# Mutating a minibinder against a potassium channel beta subunit

The target is a eukaryotic potassium channel beta subunit.

Target sequence: MEYRYLGNSGLKVSCLGLGGWITFGQQVSFETCAECMRVAFENGVNYFDTAESNAGGQSEIDMGMVFRKFGWKRSDLVVSTKIFWGGKGPNDRGLSRKHVIEGLRASLKRLQLTYVDIVFAHRPDLDTPMEEVVRAFNHVIDKGMAFYWGTSEWPAQKITEAHAVAQRLGLIAPLLEVGGRRVLEIVVRALYILAITPLTSIHHHFHFVAIPIQHVQSRVH

Starting binder: SKDDDDEKKKLKIENILREMLKIIIKVLLIIIDELIEKVKKSSDNDDEDNKKKLKKLERAKKFFEKLLDELENVDEFDEDGFEKLILDYLQ

Predicted complex (target, then binder):
């Protein structure tokens, strides 16, 4: 397995990550999900991704149970989660400072972890000022609840705005940019069409994340 | 030379993709095996819908086992040829 630096950071991740769990509609047992994670880990995958919204929090619970089941050393794991859809209440959604902090605390409880390596802003929040968003993600990093933050499915303008705000305030900008390989997408679609999609009425998130990691071997002066 | 460096970089990327695809297919086969067992254990053995589901799952299993065997045994990985095999199967 090749390991590369994640973005412009010192964090090394495997070139393949495992994200999303097929637990909706009970198509796949916990034991099968655990075995999938074991095979990935034994083959050098160190990156495991989830979200507060996946299966109403059950994805995070199951992932935490798998980590305890196999007793993997925490420093050998790179774990990420995503914040946006936490619940039904008026402050349980979006990227307000309140939800970023409370949502990540709830995610850490479900995962049975004291920190995640990366917390993602799962979607852009058009109703929360970008300064509040950037400060909120920096707060959870400063508290040691996460080490890095990133964006998921943000338009380029919003990513650029977040970087500009972070630069102006001397804060940590988002680290992660999403990438993928065409062959990986085709394999996932084949499984969806032939085995998984016809067997379920519920849309689920089973993702292989190809992480295009830039290795900065020669540091510029 | 830059041409040699570009070719060496392309070969390294293709080897990384090959190793990632092996892991993905191993994981997919674990999932397919449970789906097959679930269909076999569902309430009606003679249900025509279950027979169709089982045939599809077993065909997919056989195809992914073949792909994994090719990825483990080929000397050089060809991304475009591998993609064509998948696209032909989907037709």

Every structure and outcome here is predicted by computer, and no binding has been measured.

## I24F/K26R/V27T/E83R

In the binder's first helix, Ile24 touches target Leu16, Leu184 and Phe208, Lys26 touches Val39, and Val27 meets Cys36 and Phe208. Glu83, in the third helix, forms a salt bridge with target Arg182.

The mutant underperforms badly in silico and is dropped. No reliable complex emerges, though crowding at 24, polarity at 27 and charge reversal at 83 are all plausible causes.

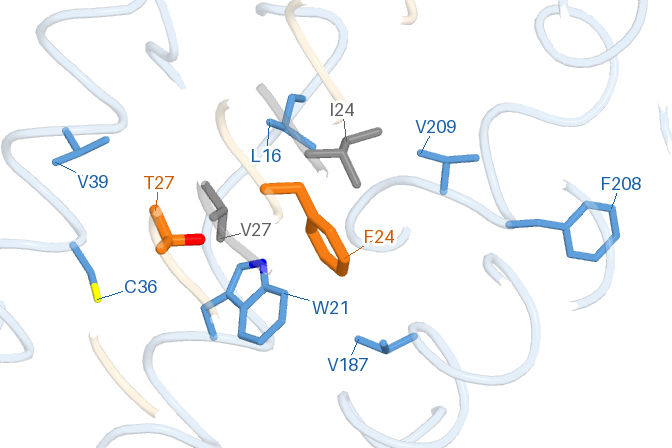
I24F and V27T, with old side chains in gray, new ones in orange, and target residues including Leu16, Cys36 and Phe208 in blue. Each close-up shows one of several predicted models, with close polar atoms joined by dashes; a bond that most other predictions lack is treated as absent in the text.

## I24V/I32V/L35E/K53A

Alongside binder Ile24, this mutant changes Ile32, which grazes target Ala195, and Leu35 and Lys53, which both rest on target Leu199.

The set is predicted to be harmful and is discarded. Val24 trades target Leu184 for Val188, and Ala53 keeps only faint contact. Glu35 puts a charge against greasy Leu199, a likely cost.

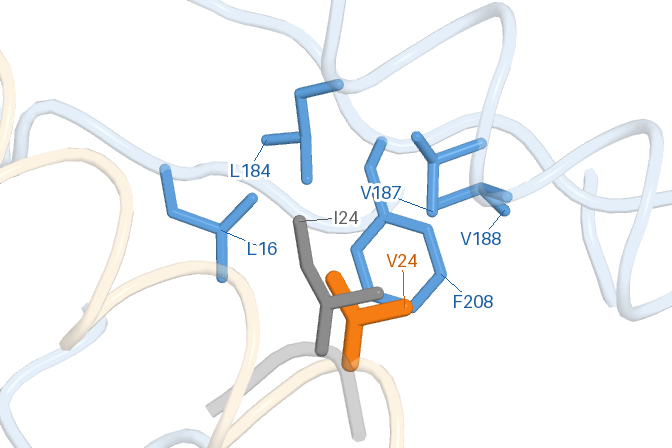
I24V among target Leu16, Leu184, Val188 and Phe208.

## K26Y/E34L

Binder Lys26 lies on target Val39. Glu34 packs against target Val28, Ser29 and Thr32, hydrogen bonding to the last two.

Predicted harm is severe, so the parent sequence stays. The binder finds no dependable placement, perhaps because leucine cannot make those hydrogen bonds.

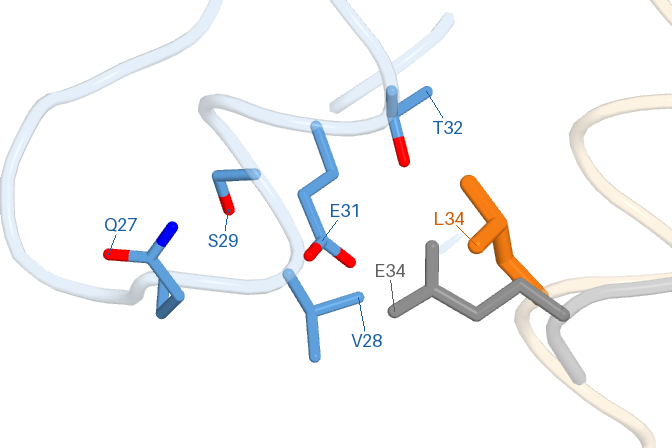
E34L beside target Val28, Ser29 and Thr32.

## L35F/A60N

Binder Leu35 touches target Leu199, while Ala60, in the second helix, hardly reaches target Leu194.

This pair outperforms in silico and becomes the parent sequence. Phe35 spreads across target Val28, Ala195, Ile196 and Leu199, and Asn60 hydrogen bonds to the Leu194 backbone. Wider hydrophobic burial and the new bond may both contribute.

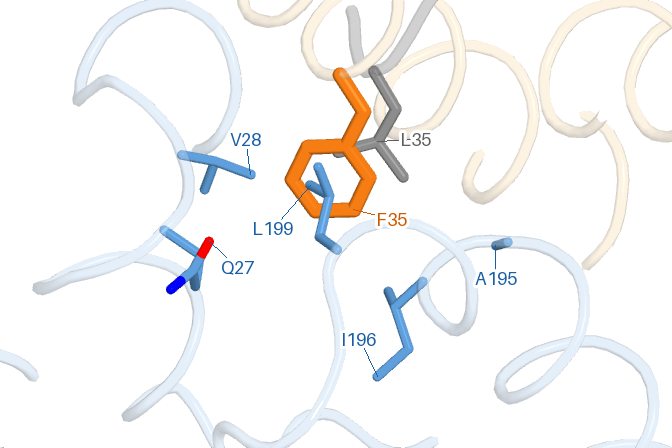
L35F with target Val28, Ala195, Ile196 and Leu199.

## I24R/L28I/F63M/Y89R

Binder Ile24 contacts target Leu16, Leu28 contacts Leu191 and Tyr192, and Phe63 and Tyr89 share target Leu194.

The mutant underperforms by a wide margin in silico and is rejected. The binder shifts, and although Arg24 pairs with target Glu185, Ile28 loses Leu191 and neither Met63 nor Arg89 holds Leu194. The lost packing probably outweighs the salt bridge.

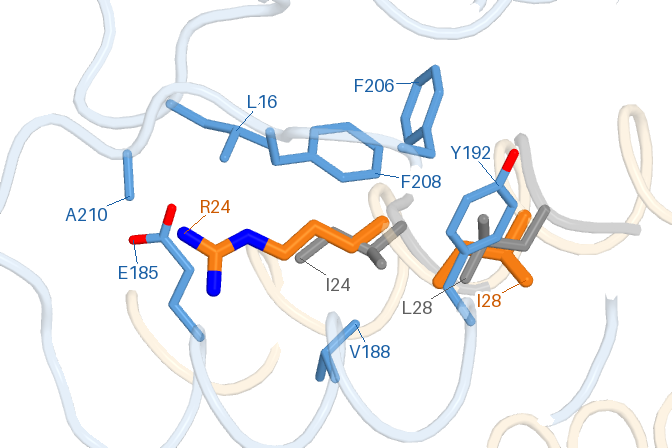
I24R and L28I near target Leu16, Glu185, Tyr192 and Phe208.

## L28Y/K56Q/E79V/L90Q

Binder Leu28 sits on target Leu191 and Tyr192, and Lys56 on Pro198. Glu79 skims target Val183, while Leu90 covers Ala190 and Leu194.

Together these mutations are predicted to be helpful, and they enter the parent sequence. Tyr28 keeps the leucine's partners and adds target Ala195, His207 and Phe208. Gln56 retains Pro198, Val79 brushes Leu184, and Gln90 holds just Ala190. The ring's reach is the likeliest benefit, though it is not tested alone.

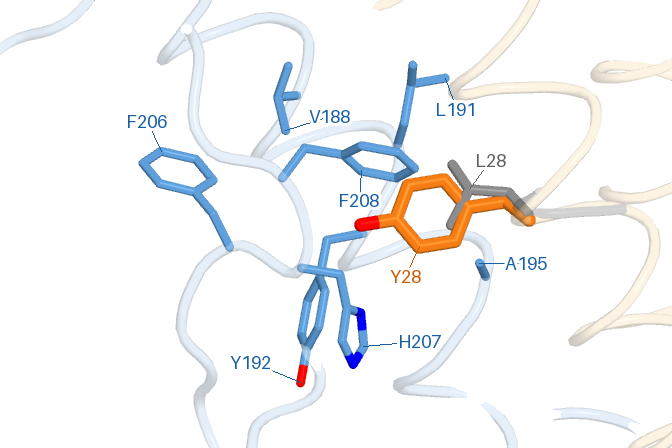
L28Y amid target Leu191, Tyr192, Ala195, His207 and Phe208.

## L17I/Y28F/F64L/Q90A

Binder Leu17 touches target Leu184, and Tyr28 spans the patch around Tyr192. Phe64 meets target Leu191, Leu194 and Ala195, and Gln90 meets Ala190.

The changes are predicted to be harmless but are not adopted. Ile17 adds target Ile213, while Leu64 and Ala90 loosen their contacts. Phe28 still covers target Leu191, Tyr192 and Ala195, suggesting that the hydroxyl is dispensable.

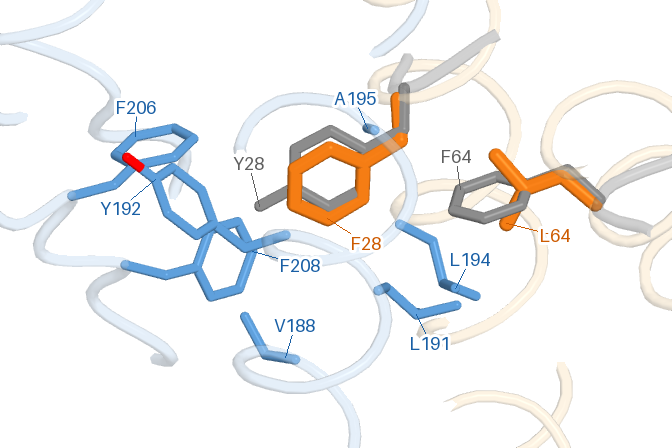
Y28F and F64L around target Leu191, Tyr192, Leu194 and Ala195.

## L21M/V27N/V39W/L87D

All four binder residues have hydrophobic target partners: Leu184 for Leu21, Cys36 and Phe208 for Val27, Leu199 for Val39, and Ile186 for Leu87.

A large predicted loss rules the mutant out. The binder moves, Met21 adds target Val187, and Asn27 leaves its partners to hydrogen bond with target Thr32. Trp39 and Asp87 make no lasting contact. Polar groups at 27 and 87 probably suit these surfaces poorly.

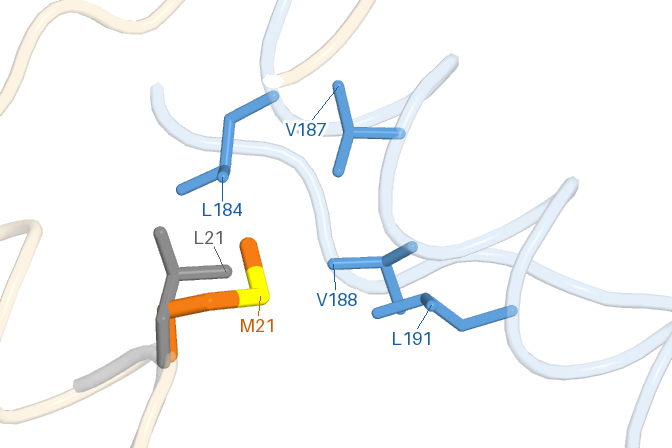
L21M near target Leu184 and Val187, with the old binder laid onto the new pose.

## I16N/I23V

Binder Ile16 leans on target Glu2, and Ile23 on Leu16, Asn43 and Val45.

The mutant performs like the parent sequence in silico and is not kept. Asn16 hydrogen bonds to the target's Glu2 backbone, and Val23 exchanges Val45 for Ala40, apparently an even trade.

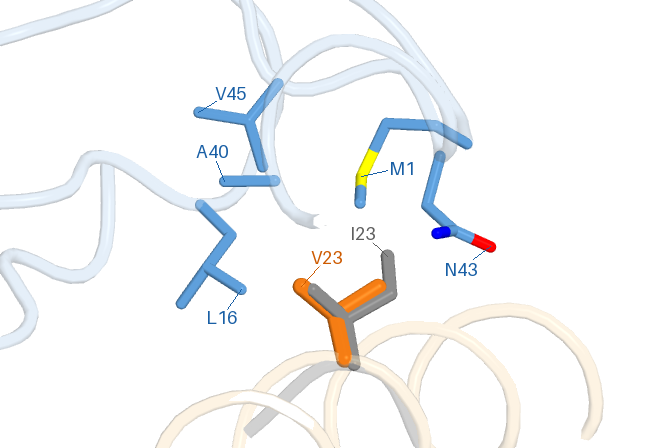
I23V beside target Leu16, Ala40, Asn43 and Val45.

## I30T/I31E

Binder Ile30 packs against target Glu35, Cys36 and Val39, and Ile31 also contacts Cys36.

These mutations are predicted to be very harmful and are discarded. No trustworthy pose forms, plausibly because polar side chains replace the hydrophobic cover over target Cys36.

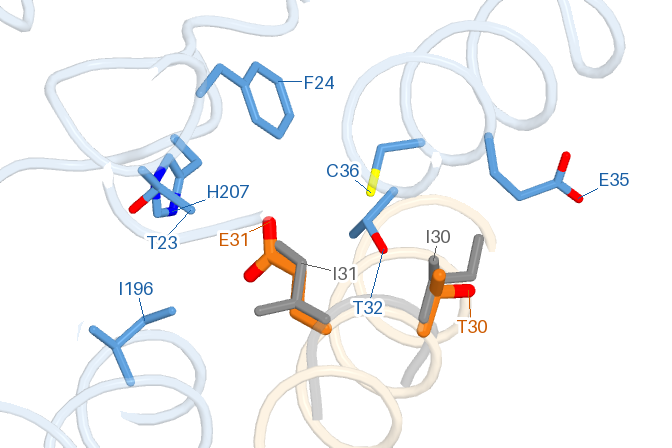
I31E and I30T near target Thr32, Glu35 and Cys36, with the mutant laid onto the earlier design's pose.

## I24Y/I31H

Binder Ile24 lies against target Leu16 and Phe208, and Ile31 against Cys36.

In silico, the pair underperforms drastically and is dropped. Its placement is too uncertain to read contacts from, but either polar ring might fit poorly where isoleucine sat.

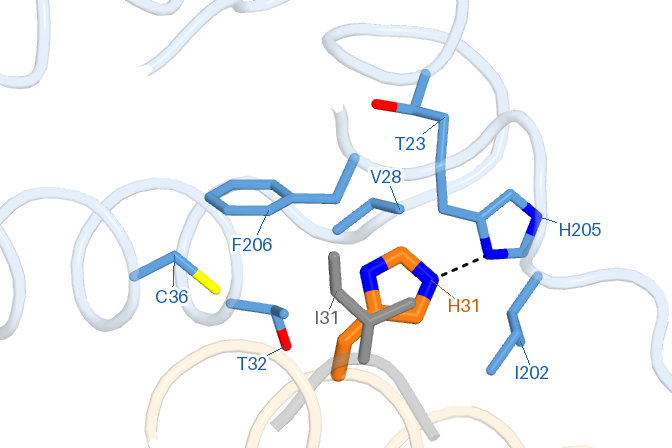
I31H near target Thr23, Thr32 and Cys36.

## F35S/E83Y

Binder Phe35 bridges target Gln27 and Val28 to Ala195, Ile196 and Leu199. Glu83 now lies along target Ile186 and Val187.

The mutant underperforms in silico, leaving the parent sequence in place. In a shifted pose, Ser35 hydrogen bonds to the target's Thr200 backbone and Tyr83 meets Tyr192. That bond probably cannot repay the ring's lost packing.

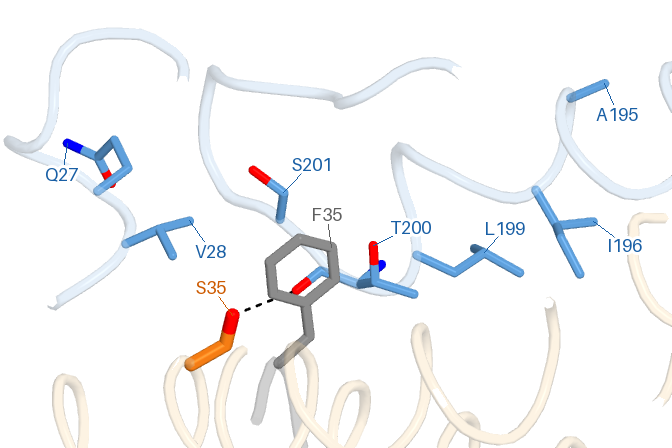
F35S with target Val28, Ile196, Leu199 and Thr200.

## F64L/Q90A

This pair returns on its own, replacing binder Phe64, which touches target Leu191, Leu194 and Ala195, and Gln90, which touches Ala190.

It is predicted to be harmless, and the parent sequence stands. Both smaller residues only graze the target, so the original contacts seem expendable.

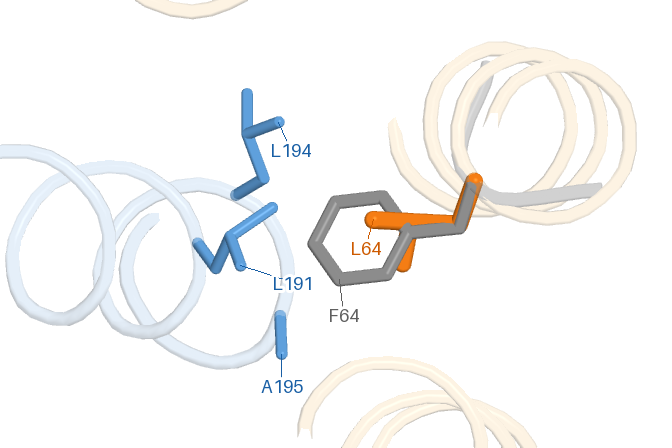
F64L facing target Leu191, Leu194 and Ala195.

## I16R/L17K/F35V/L57M

Binder Ile16 and Leu17 touch target Glu2 and Leu184, respectively. Phe35 covers the patch around target Ile196, and Leu57 meets Pro198 and Leu199.

No clear change is predicted, and nothing is carried forward. Arg16 forms a salt bridge with target Glu2 but nears the like-charged Arg4. Lys17 retains target Leu184, and Met57 retains Pro198. Val35 still packs on target Ile196 and Leu199, so a smaller hydrophobic residue may suffice.

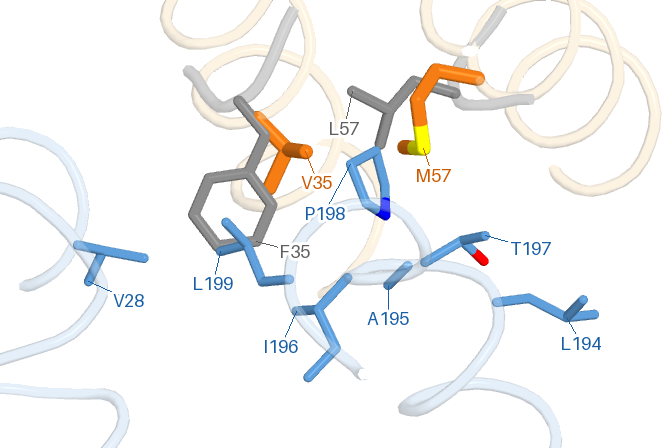
F35V and L57M around target Ile196, Pro198 and Leu199.

## I24M/F64L

Binder Ile24 contacts target Leu16 and Phe208, while Phe64 lies over Leu191, Leu194 and Ala195.

The mutant ties with the parent sequence in silico and is set aside. Leu64 again makes light contact. Met24 adds target Val188 and Leu191 without evident gain, its flexible chain presumably adapting to the site.

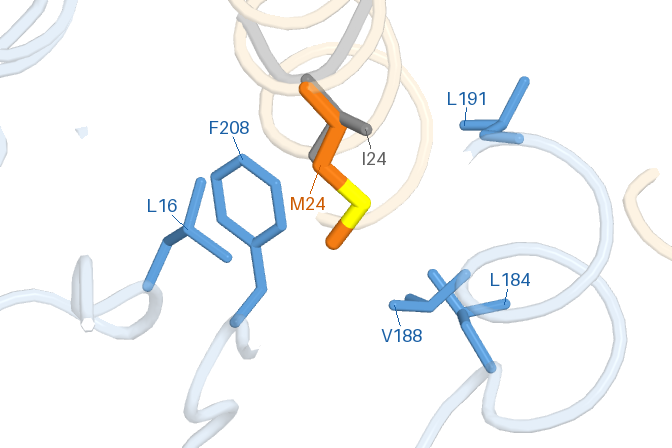
I24M among target Leu16, Val188, Leu191 and Phe208.

## I30Y/E34R/L67F/E83I

Binder Ile30 covers target Glu35, Cys36 and Val39, and Glu34 hydrogen bonds to Ser29 and Thr32. Leu67 brushes target Leu191, and Glu83 touches Ile186 and Val187.

The combination is predicted to be highly harmful and is rejected. No credible complex results. Arginine cannot accept hydrogen bonds as glutamate does, though the added bulk at 30 could also matter.

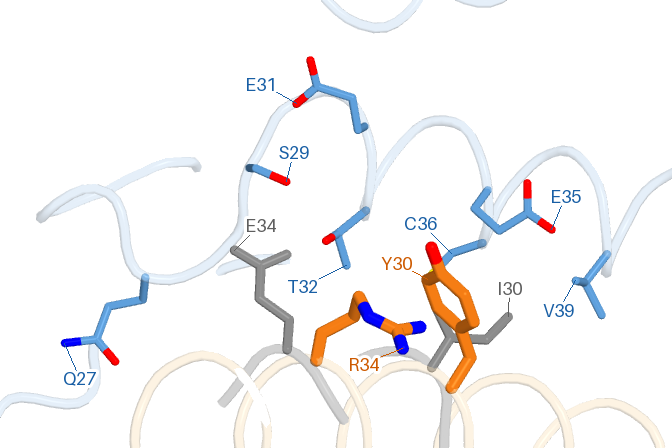
E34R and I30Y near target Ser29, Thr32, Glu35 and Val39.

## I24T/F82Y

Binder Ile24 rests on target Leu16 and Phe208, and Phe82 just reaches Val187.

Both together are predicted to be harmless, but neither is kept. Thr24 touches target Val188 and Phe208, while Tyr82 has no persistent partner. Threonine's branched shape may let it stand in for isoleucine.

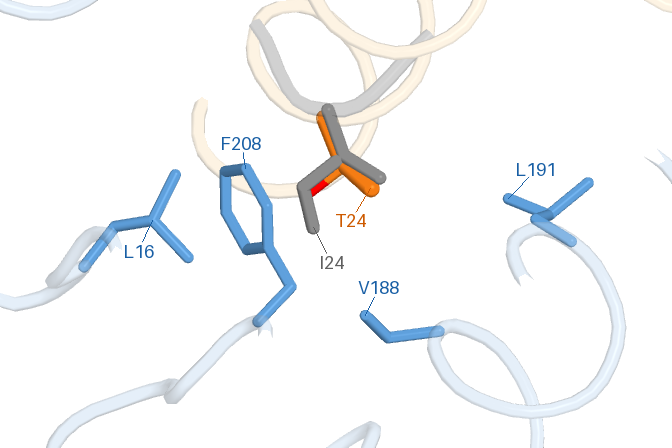
I24T near target Leu16, Val188 and Phe208.

## I24V/Y89F

Binder Ile24, on target Leu16 and Phe208, changes along with Tyr89, on target Leu194.

This mutant underperforms in silico and is discarded. The pose shifts, Val24 swaps target Phe208 for Leu191, and Phe89 loses its hold. Since similarly sized threonine is tolerated at 24, size alone does not explain the result, and the contacts leave the cause unclear.

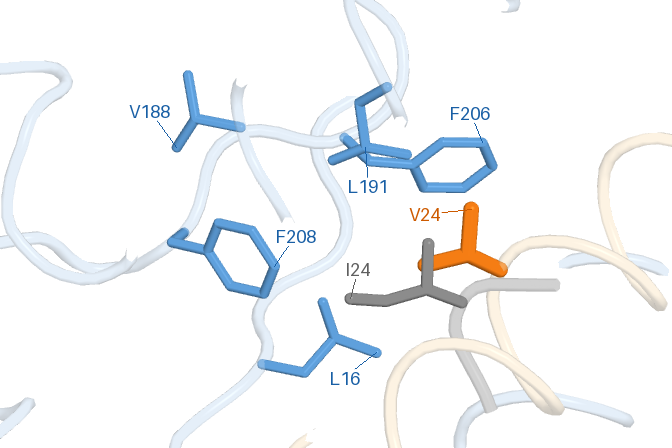
I24V among target Leu16, Leu191 and Phe208.

## What the predictions favor

The best design carries L35F/A60N and L28Y/K56Q/E79V/L90Q. It far outperforms the starting binder in silico, with a confidently modelled interface.

Final binder: SKDDDDEKKKLKIENILREMLKIIIKVYLIIIDEFIEKVKKSSDNDDEDNKKKLKQLERNKKFFEKLLDELENVDEFDVDGFEKLILDYQQ

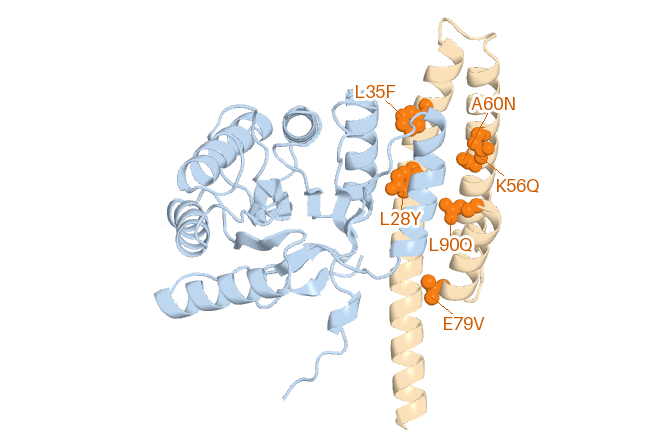
The final complex, with the target in pale blue, the binder in pale orange and side chains that differ from the start as orange spheres.

The predictions favor a largely hydrophobic first helix. Binder Val27, Ile30 and Ile31 cover target Cys36, position 28 suits an aromatic ring against target Leu191 and Tyr192, and position 35 suits a hydrophobic side chain against Ile196 and Leu199. Position 24 accepts isoleucine, methionine or threonine beside target Phe208.

The favored polar contacts are binder Glu34 with target Ser29 and Thr32, and binder Asn60 with the target's Leu194 backbone. Binder positions 16, 17, 64 and 90 appear forgiving.

Because the mutations come in groups, individual blame remains an inference. Still, the predictions argue against replacing binder Glu34 or Tyr89, placing rings, arginine or valine at 24, and putting polar residues at 27, 30, 31 or 35.